Engineer: How does an antibody grip a site that combines a partly greasy, partly acidic helix with a strongly basic loop? The target is a coil containing protein from unclassified Caudoviricetes.

Target: MKDYLAMMLDGASMIMTGNGKYHILYKGVKHELDVFDASRIRKHPSIKKSRSNVWVQRKPRFRSGAQRYF

Starting Fv: VH: DVKLVESGGGLVKLGGSLKLSCAASGFTFILDFMSWVRQTPEKRLELVATISPLGGRTYHPDTMKGRFTISRDNAKNTLYLQMSSLKSEDTALYYCARDSYYIGGIMDYWGQGTTLTVSS VL: DVVMTQTPLSLPVSLGDPASISCRSSQSLVDDDGDTELHWYLQKPGQSPKLLIYKASNRASGVPDKFSGSGSGTDFTLKISRVEAEDQGVYFCSQSITALITFGGGTKLEIK

In silico complex, binder last:
């Protein structure tokens, strides 16, 4: 889904829960992804794994020192 | 294939306001950062503003902060720059640029620009 | 801010000769992934800027191999192996290591 990738590139995180389901937190809203959309996000060249169950944008535009990632 | 067309430039008095537009086509607009870059009469290039794909994050250099606001309408594939409190140093050719996020800060397509002239 | 310094400001070159343009940054342009966030643009007369080289040494799509970029850290060079009339214009380097993207002052290349 193009909207999920856009959310990730806007600074959102994708999180896998203990039951193997994926969701994106964006502007305080939890968006659950199906396995196909989650797989596309995980495999996207602009996305990296930040923790064992968290994916984020690889090169955040607003990074430096103490800059916050969304 | 990728096309960026700026519009809305013109002659404006000191302290005035103007809104620039950039119509985008030929790519998936919602997936890209977009930037405004201006070229001064001395031909120097300066970043004016950057906006994230959904508009959740914006960046304006300190010299433009509070006077210029970048926005986008993803349903219309259009980028905007609202300018206010215009100064003579804002006279420039204003470019719309696609800011490739995957590579990071690389402006791989530029429009032809729209001219802003600020007169006293 | 990251200051980008280009030399020379003006570069007259005889047709067919090589050309070399220098760009220096006030800080390292190497990011956490080891990529060098230095890019080159060419603005031909009457045109908008076009991407020429990205990440120090990678040619953009459609850019001939007579253009090459090199350098590391803070010191970068753009080389043109054989200058032709169509290569005339202003060359800009740019850094994207920070959110405040900055450009060098430009190098005007002209056939003398």
């Amino acid at each position: 889904m193009k909207d999920y990738l856009a959310m990730m590139l806007d600074g959102a995180s994708m999180i896998m829960t203990g039951n193997g389901k994926y969701h994106i937190l964006y502007k305080g809203v939890k968006h659950e992804l199906d396995v196909f959309d989650a797989s596309r996000i995980r495999k996207h060249p602009s996305i990296k794994k930040s923790r064992s169950n968290v994916w984020v944008q690889r090169k955040p535009r607003f990074r430096s020192g103490a800059q916050r990632y969304f | 294939d990728v096309k960026l067309v700026e519009s809305g430039g013109g002659l404006v008095k000191l302290g005035g306001s103007l809104k620039l537009s950039c119509a985008a086509s030929g790519f998936t607009f919602i997936l890209d950062f977009m930037s405004w870059v201006r070229q001064t009469p001395e031909k120097r290039l300066e970043l004016v503003a950057t906006i994230s794909p959904l508009g959740g994050r914006t960046y304006h250099p300190d010299t433009m902060k509070g006077r210029f606001t970048i926005s986008r309408d993803n349903a219309k594939n259009t980028l905007y720059l609202q300018m206010s409190s215009l100064k003579s140093e804002d006279t420039a050719l204003y470019y719309c640029a696609r800011d490739s996020y995957y590579i990071g800060g690389i402006m791989d397509y530029w429009g032809q620009g729209t001219t802003l002239t600020v007169s006293s | 801010d990251v200051v980008m310094t280009q030399t020379p400001l003006s570069l007259p070159v005889s047709l067919g000769d090589p050309a070399s343009i220098s760009c220096r940054s006030s800080q390292s342009l190497v990011d956490d992934d080891g990529d060098t966030e230095l890019h080159w643009y060419l603005q031909k007369p009457g045109q908008s800027p076009k991407l020429l080289i990205y990440k120090a040494s990678n040619r953009a799509s459609g850019v001939p191999d007579k253009f090459s970029g090199s350098g590391s850290g803070t010191d970068f060079t753009l080389k043109i192996s054989r200058v032709e009339a169509e290569d005339q214009g202003v060359y800009f380097c740019s850094q994207s290591i920070t959110a405040l993207i900055t450009f060098g002052g430009g190098t005007k290349l002209e056939i003398k």

Analyst: All structures and binding outcomes here come from computation, and none has been measured. Numbering runs sequentially along each chain. Each variant is compared with the reference, the best design so far.

Engineer: Take heavy-chain G56S, D99E and I103N. Gly56's backbone hydrogen-bonds to target Asp10, Asp99 pairs with target Arg61, and Ile103 grazes target Lys59.

Analyst: This variant outperforms the start in silico and becomes the reference. Ser56 bonds to both backbone and side chain of target Asp10, Glu99 keeps the salt bridge, and Asn103 makes no lasting contact. The added hydroxyl may help, though no change is isolated.

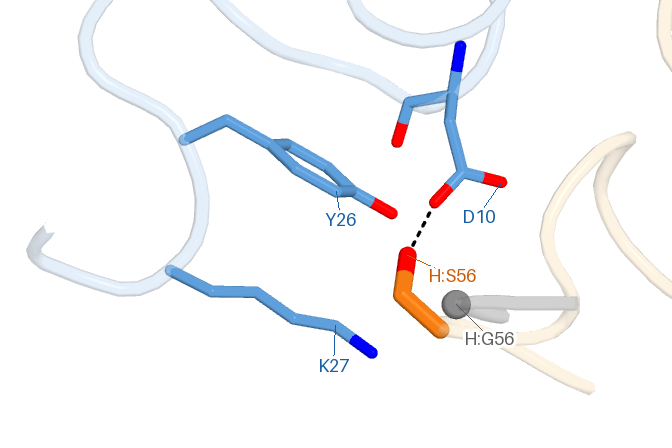
Heavy-chain G56S near target Asp10, with old side chains gray, new ones orange and target residues blue. In every panel, a dashed line is a polar contact in that particular model; only those that persist from model to model count as bonds in the text.

Engineer: What about heavy-chain Y59W? Tyr59 rests against target Phe62 and Arg68.

Analyst: The modelled interaction gets weaker. The pose shifts, Trp59 meets target Arg63, and heavy-chain Arg57 loses target Phe62. The larger ring probably fits poorly.

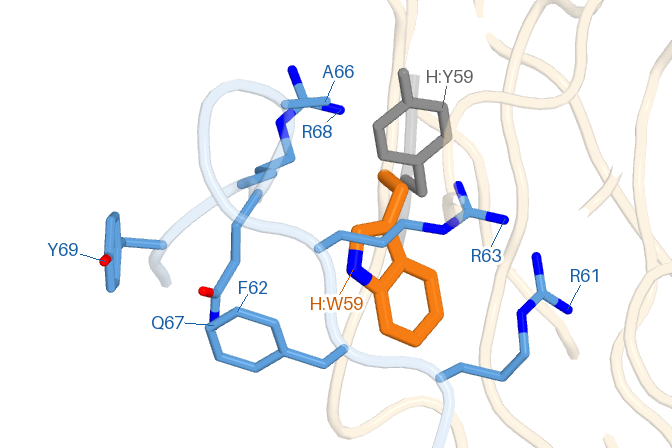
Heavy-chain Y59W near target Phe62, Arg63 and Arg68.

Engineer: And heavy-chain L31K and Y101Q with light-chain D33T? Leu31 touches target Leu5, Ala6 and Leu9, Tyr101 also touches that Leu9, and Asp33 pairs with target Lys59.

Analyst: They are predicted to be severely damaging, leaving no reliable pose. Putting charge on a hydrophobic patch and removing a salt bridge could both contribute.

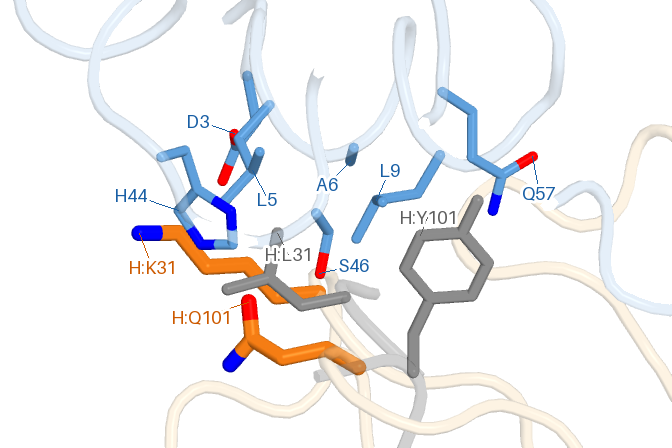
Heavy-chain Y101Q and L31K near target Leu5, Ala6 and Leu9.

Engineer: Heavy-chain Leu54 nestles among target Ala6, Met7, Asp10 and Tyr26, its backbone bonding to Asp10. What does L54F do?

Analyst: It underperforms badly in silico, with no convincing placement. The recess may be too tight for a ring.

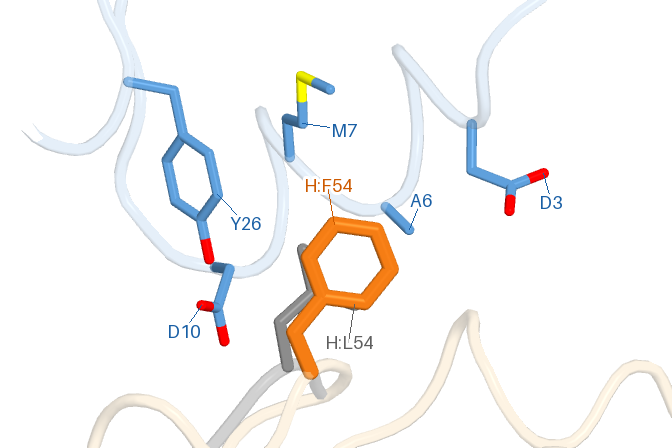
Heavy-chain L54F near target Ala6, Met7, Asp10 and Tyr26.

Engineer: Suppose heavy-chain L54N replaces that leucine, alongside R57L and Y59W, where both old residues touch target Phe62.

Analyst: That is predicted to impair binding greatly, and the pose is uncertain. Y59W was unfavorable alone, and asparagine probably sacrifices the leucine's hydrophobic packing.

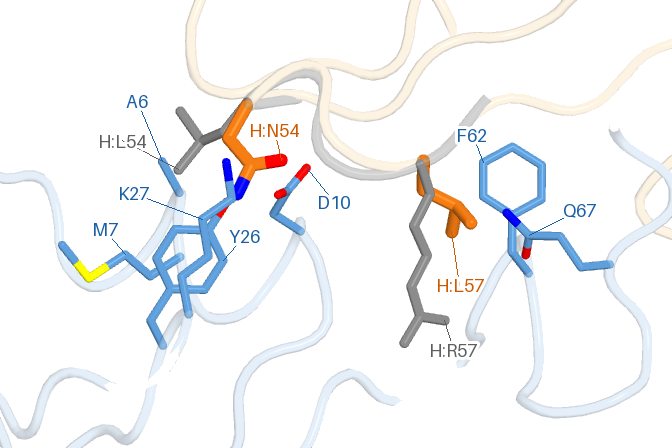
Heavy-chain L54N and R57L, laid onto the reference pose, near target Asp10, Tyr26 and Phe62.

Engineer: How does heavy-chain Y59K fare, replacing the ring against target Phe62 and Arg68?

Analyst: It underperforms in silico and finds no dependable pose. Together with tryptophan's result, this suggests a preference for a ring of tyrosine's size.

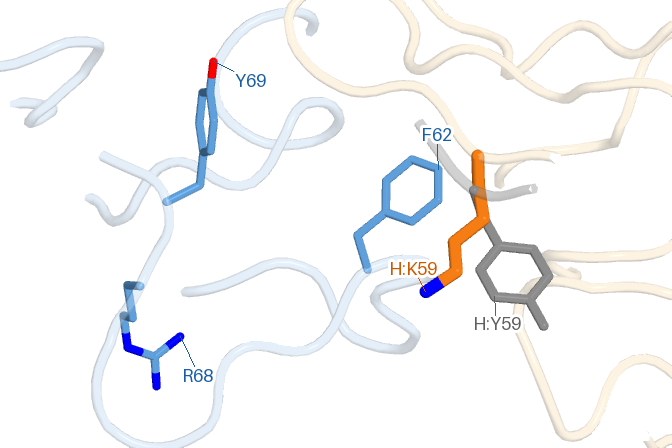
Heavy-chain Y59K near target Phe62 and Arg68.

Engineer: Consider heavy-chain I30S and Y101E with light-chain A99S. Ile30 touches target Asp3 and Ala6, Tyr101 touches target Leu9, and Ala99's backbone bonds to target Arg61.

Analyst: The set is predicted to be tolerated without gain, so the reference stands. Ser30 only brushes target Ala6, Glu101's backbone bonds to target Ser46, and Ser99 adds a bond to target Arg61's backbone. New bonds may offset lost packing.

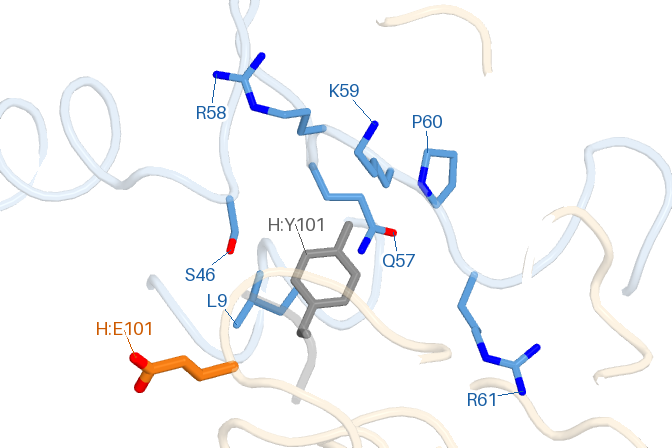
Heavy-chain Y101E near target Leu9, Ser46 and Lys59.

Engineer: And heavy-chain T50S, S52N and Y59W? Thr50 bonds to target Arg61, Ser52 bonds to target Asp10, and both Thr50 and Tyr59 touch target Phe62.

Analyst: The modelled interaction gets far weaker, with no trustworthy pose. The loss exceeds that of Y59W alone, hinting that at least one of the small hydroxyl residues matters.

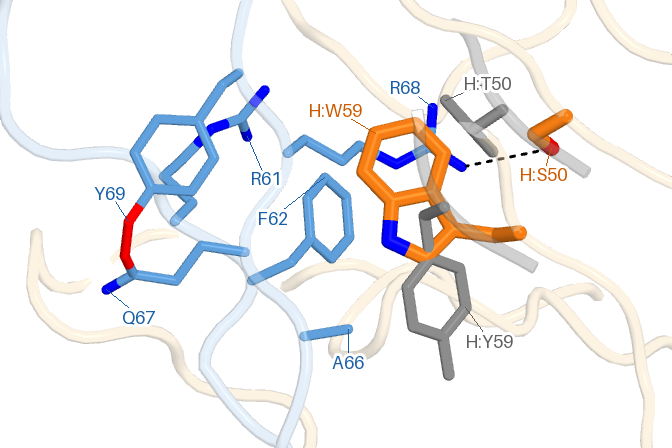
Heavy-chain Y59W and T50S near target Arg61 and Phe62.

Engineer: What of heavy-chain L54Q, at the leucine between the target's helix and Tyr26?

Analyst: It is predicted to be highly damaging, and no clear pose emerges. Since phenylalanine also fares badly, both shape and hydrophobicity seem to count.

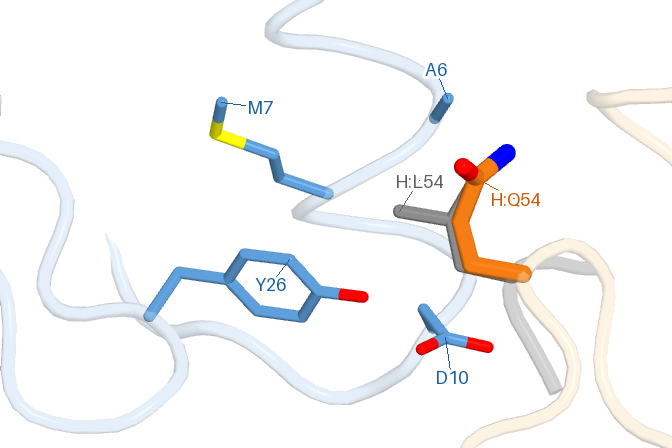
Heavy-chain L54Q near target Ala6, Met7, Asp10 and Tyr26.

Engineer: Take heavy-chain R57H and Y59F with light-chain D31S. Arg57 touches target Phe62, Tyr59 touches target Phe62 and Arg68, and Asp31 pairs with target Lys59.

Analyst: Predicted binding hardly moves, and the reference stays. His57 and Phe59 both keep target Phe62, and His57 bonds to target Asp10's backbone, while Ser31 loses the salt bridge. That bridge and the tyrosine hydroxyl look dispensable in this combination.

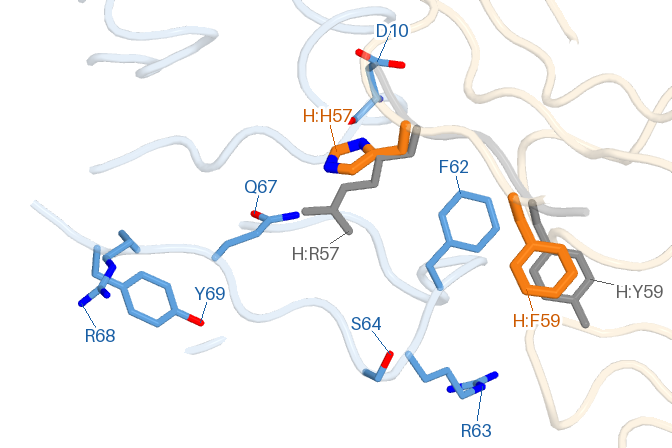
Heavy-chain R57H and Y59F near target Asp10 and Phe62.

Engineer: What about heavy-chain T50S and P53A with light-chain D31E? Thr50 contacts target Arg61 and Phe62, Pro53 lies on target Leu9 and Asp10, and Asp31 pairs with target Lys59.

Analyst: This variant falls far below the reference in silico, without a credible pose. Trimming the threonine and proline may loosen packing and loop shape, but the effects cannot be separated.

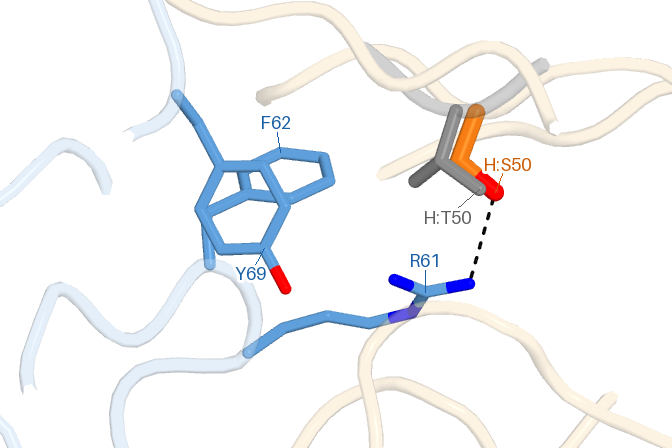
Heavy-chain T50S near target Arg61 and Phe62.

Engineer: Heavy-chain Gly104 only skims target Lys59. What happens with G104P?

Analyst: It is predicted to improve binding and enters the reference. Pro104 presses against target Lys59 and Arg61, plausibly filling space beside their aliphatic stems.

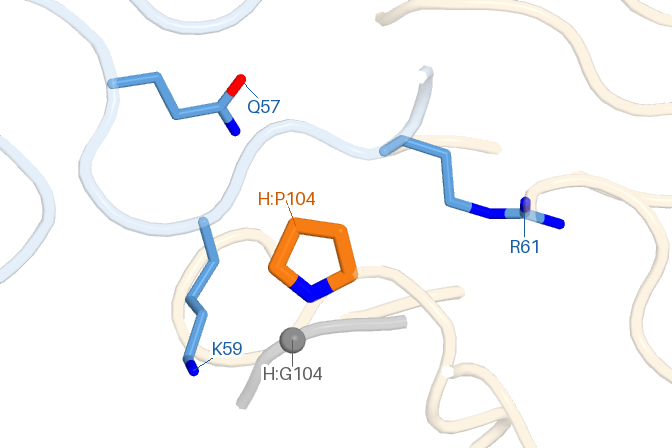
Heavy-chain G104P near target Lys59 and Arg61, with the old binder laid onto the new pose.

Engineer: Heavy-chain Gly55 only skims target Asp10. What happens with G55D?

Analyst: The modelled interaction gets much weaker, and the placement is unreliable. The acid may repel target Asp10, or the turn may need glycine's flexibility.

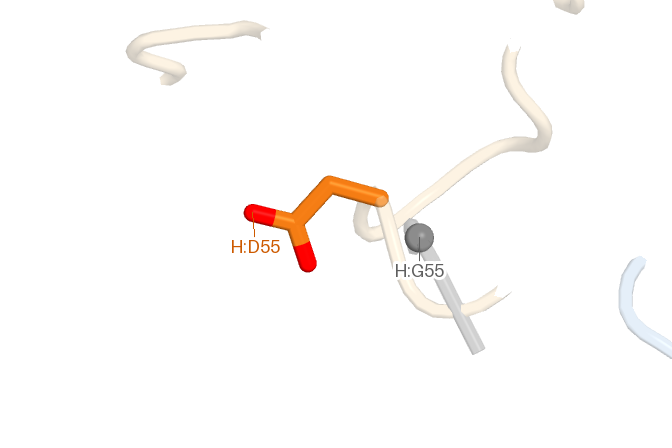
Heavy-chain G55D, with no target residue close enough to draw.

Engineer: And heavy-chain I30Y, where isoleucine touches target Asp3 and Ala6?

Analyst: It comes out level in silico and is not kept. Tyr30 retains both contacts and hydrogen-bonds to target Asp3, a bond that perhaps only replaces one to water.

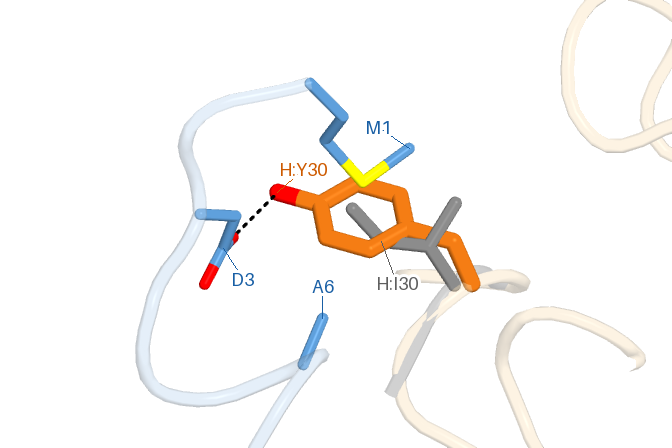
Heavy-chain I30Y near target Met1, Asp3 and Ala6.

Engineer: How about heavy-chain P104I, replacing the proline against target Lys59 and Arg61?

Analyst: The change is predicted to be tolerated, with no advantage, so proline stays. Ile104 still touches target Arg61, suggesting that nonpolar bulk matters more than proline's rigidity.

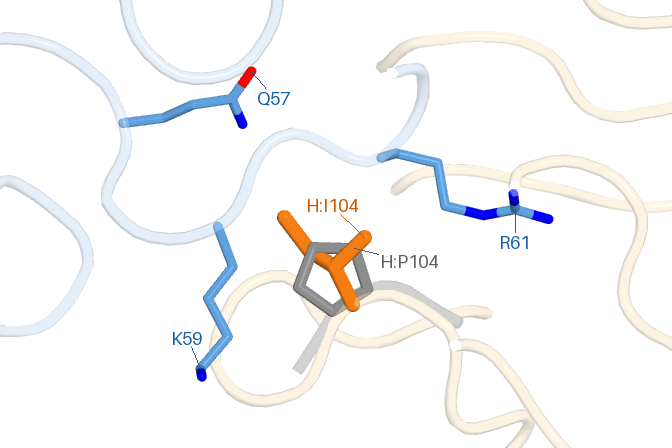
Heavy-chain P104I near target Lys59 and Arg61.

Engineer: What does heavy-chain Y101E do alone? Tyr101 now touches target Leu9 and His44.

Analyst: It is predicted to be advantageous and joins the reference. Glu101 keeps target Leu9 and hydrogen-bonds to target His44, although light-chain Glu37 loses its bridge to target Lys59. An acid may suit these basic surroundings. Its earlier, neutral appearance came with other changes and without heavy-chain Pro104, so context probably matters.

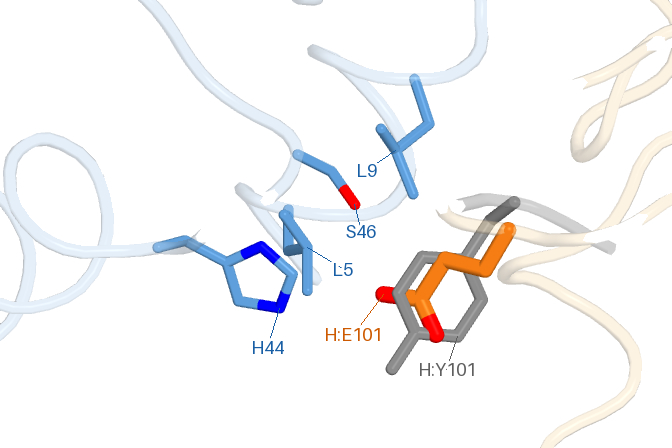
Heavy-chain Y101E near target Leu9, His44 and Ser46.

Engineer: Heavy-chain Phe33 lies against target Arg61 and Phe62. What about F33Y?

Analyst: It is predicted to impair binding sharply, leaving the pose unresolved. The added hydroxyl may lack room or a bonding partner.

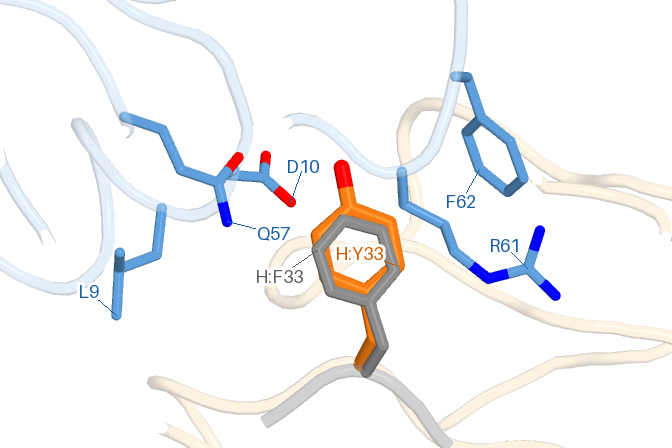
Heavy-chain F33Y, laid onto the reference pose, near target Arg61 and Phe62.

Engineer: Consider heavy-chain S56N and E99Y with light-chain I101D. Ser56 bonds to target Asp10, while Glu99 pairs with target Arg61 and Ile101 leans on it.

Analyst: The variant underperforms heavily in silico. Asn56 bonds to target Asp10, Tyr26 and Lys27. Tyr99 merely touches target Arg61, which now pairs with light-chain Asp101 and loses its bond to heavy-chain Thr50. The new contacts apparently cannot replace the original arrangement around that arginine, though no single change can be blamed.

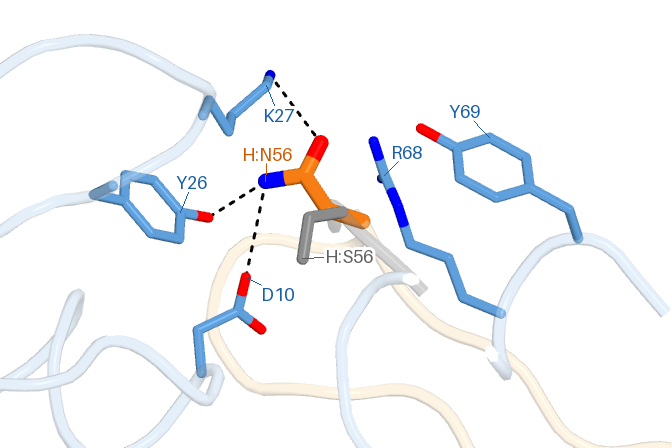
Heavy-chain S56N near target Asp10, Tyr26 and Lys27.

Engineer: Which design is best overall?

Analyst: The one carrying heavy-chain G56S, D99E, Y101E, I103N and G104P. It far outperforms the start in silico, with moderate confidence in its predicted interface.

Final Fv: VH: DVKLVESGGGLVKLGGSLKLSCAASGFTFILDFMSWVRQTPEKRLELVATISPLGSRTYHPDTMKGRFTISRDNAKNTLYLQMSSLKSEDTALYYCARESEYNPGIMDYWGQGTTLTVSS VL: DVVMTQTPLSLPVSLGDPASISCRSSQSLVDDDGDTELHWYLQKPGQSPKLLIYKASNRASGVPDKFSGSGSGTDFTLKISRVEAEDQGVYFCSQSITALITFGGGTKLEIK

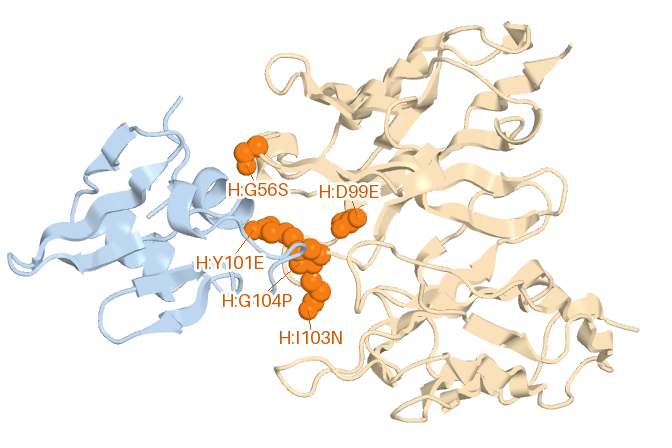
The whole final complex, with the target pale blue, the binder pale orange and side chains that differ from the start as orange spheres.

Engineer: So what does this target want from a binder?

Analyst: Along the target helix, the predictions favor nonpolar heavy-chain Leu31, Pro53 and especially Leu54, with Gly55 in the turn and small hydroxyls at 52 and 56 for target Asp10.

Around target Arg61 and Phe62, they favor heavy-chain Phe33, Thr50, a tyrosine-sized ring at 59, an acid at 99 and proline or isoleucine at 104. Heavy-chain Glu101 suits target His44, and light-chain aspartates meet target Lys59. Heavy-chain position 30 is permissive.

In the heavy chain, they argue against aromatic or polar replacements at 54, an acid at 55, a ring hydroxyl at 33, and tryptophan or lysine at 59.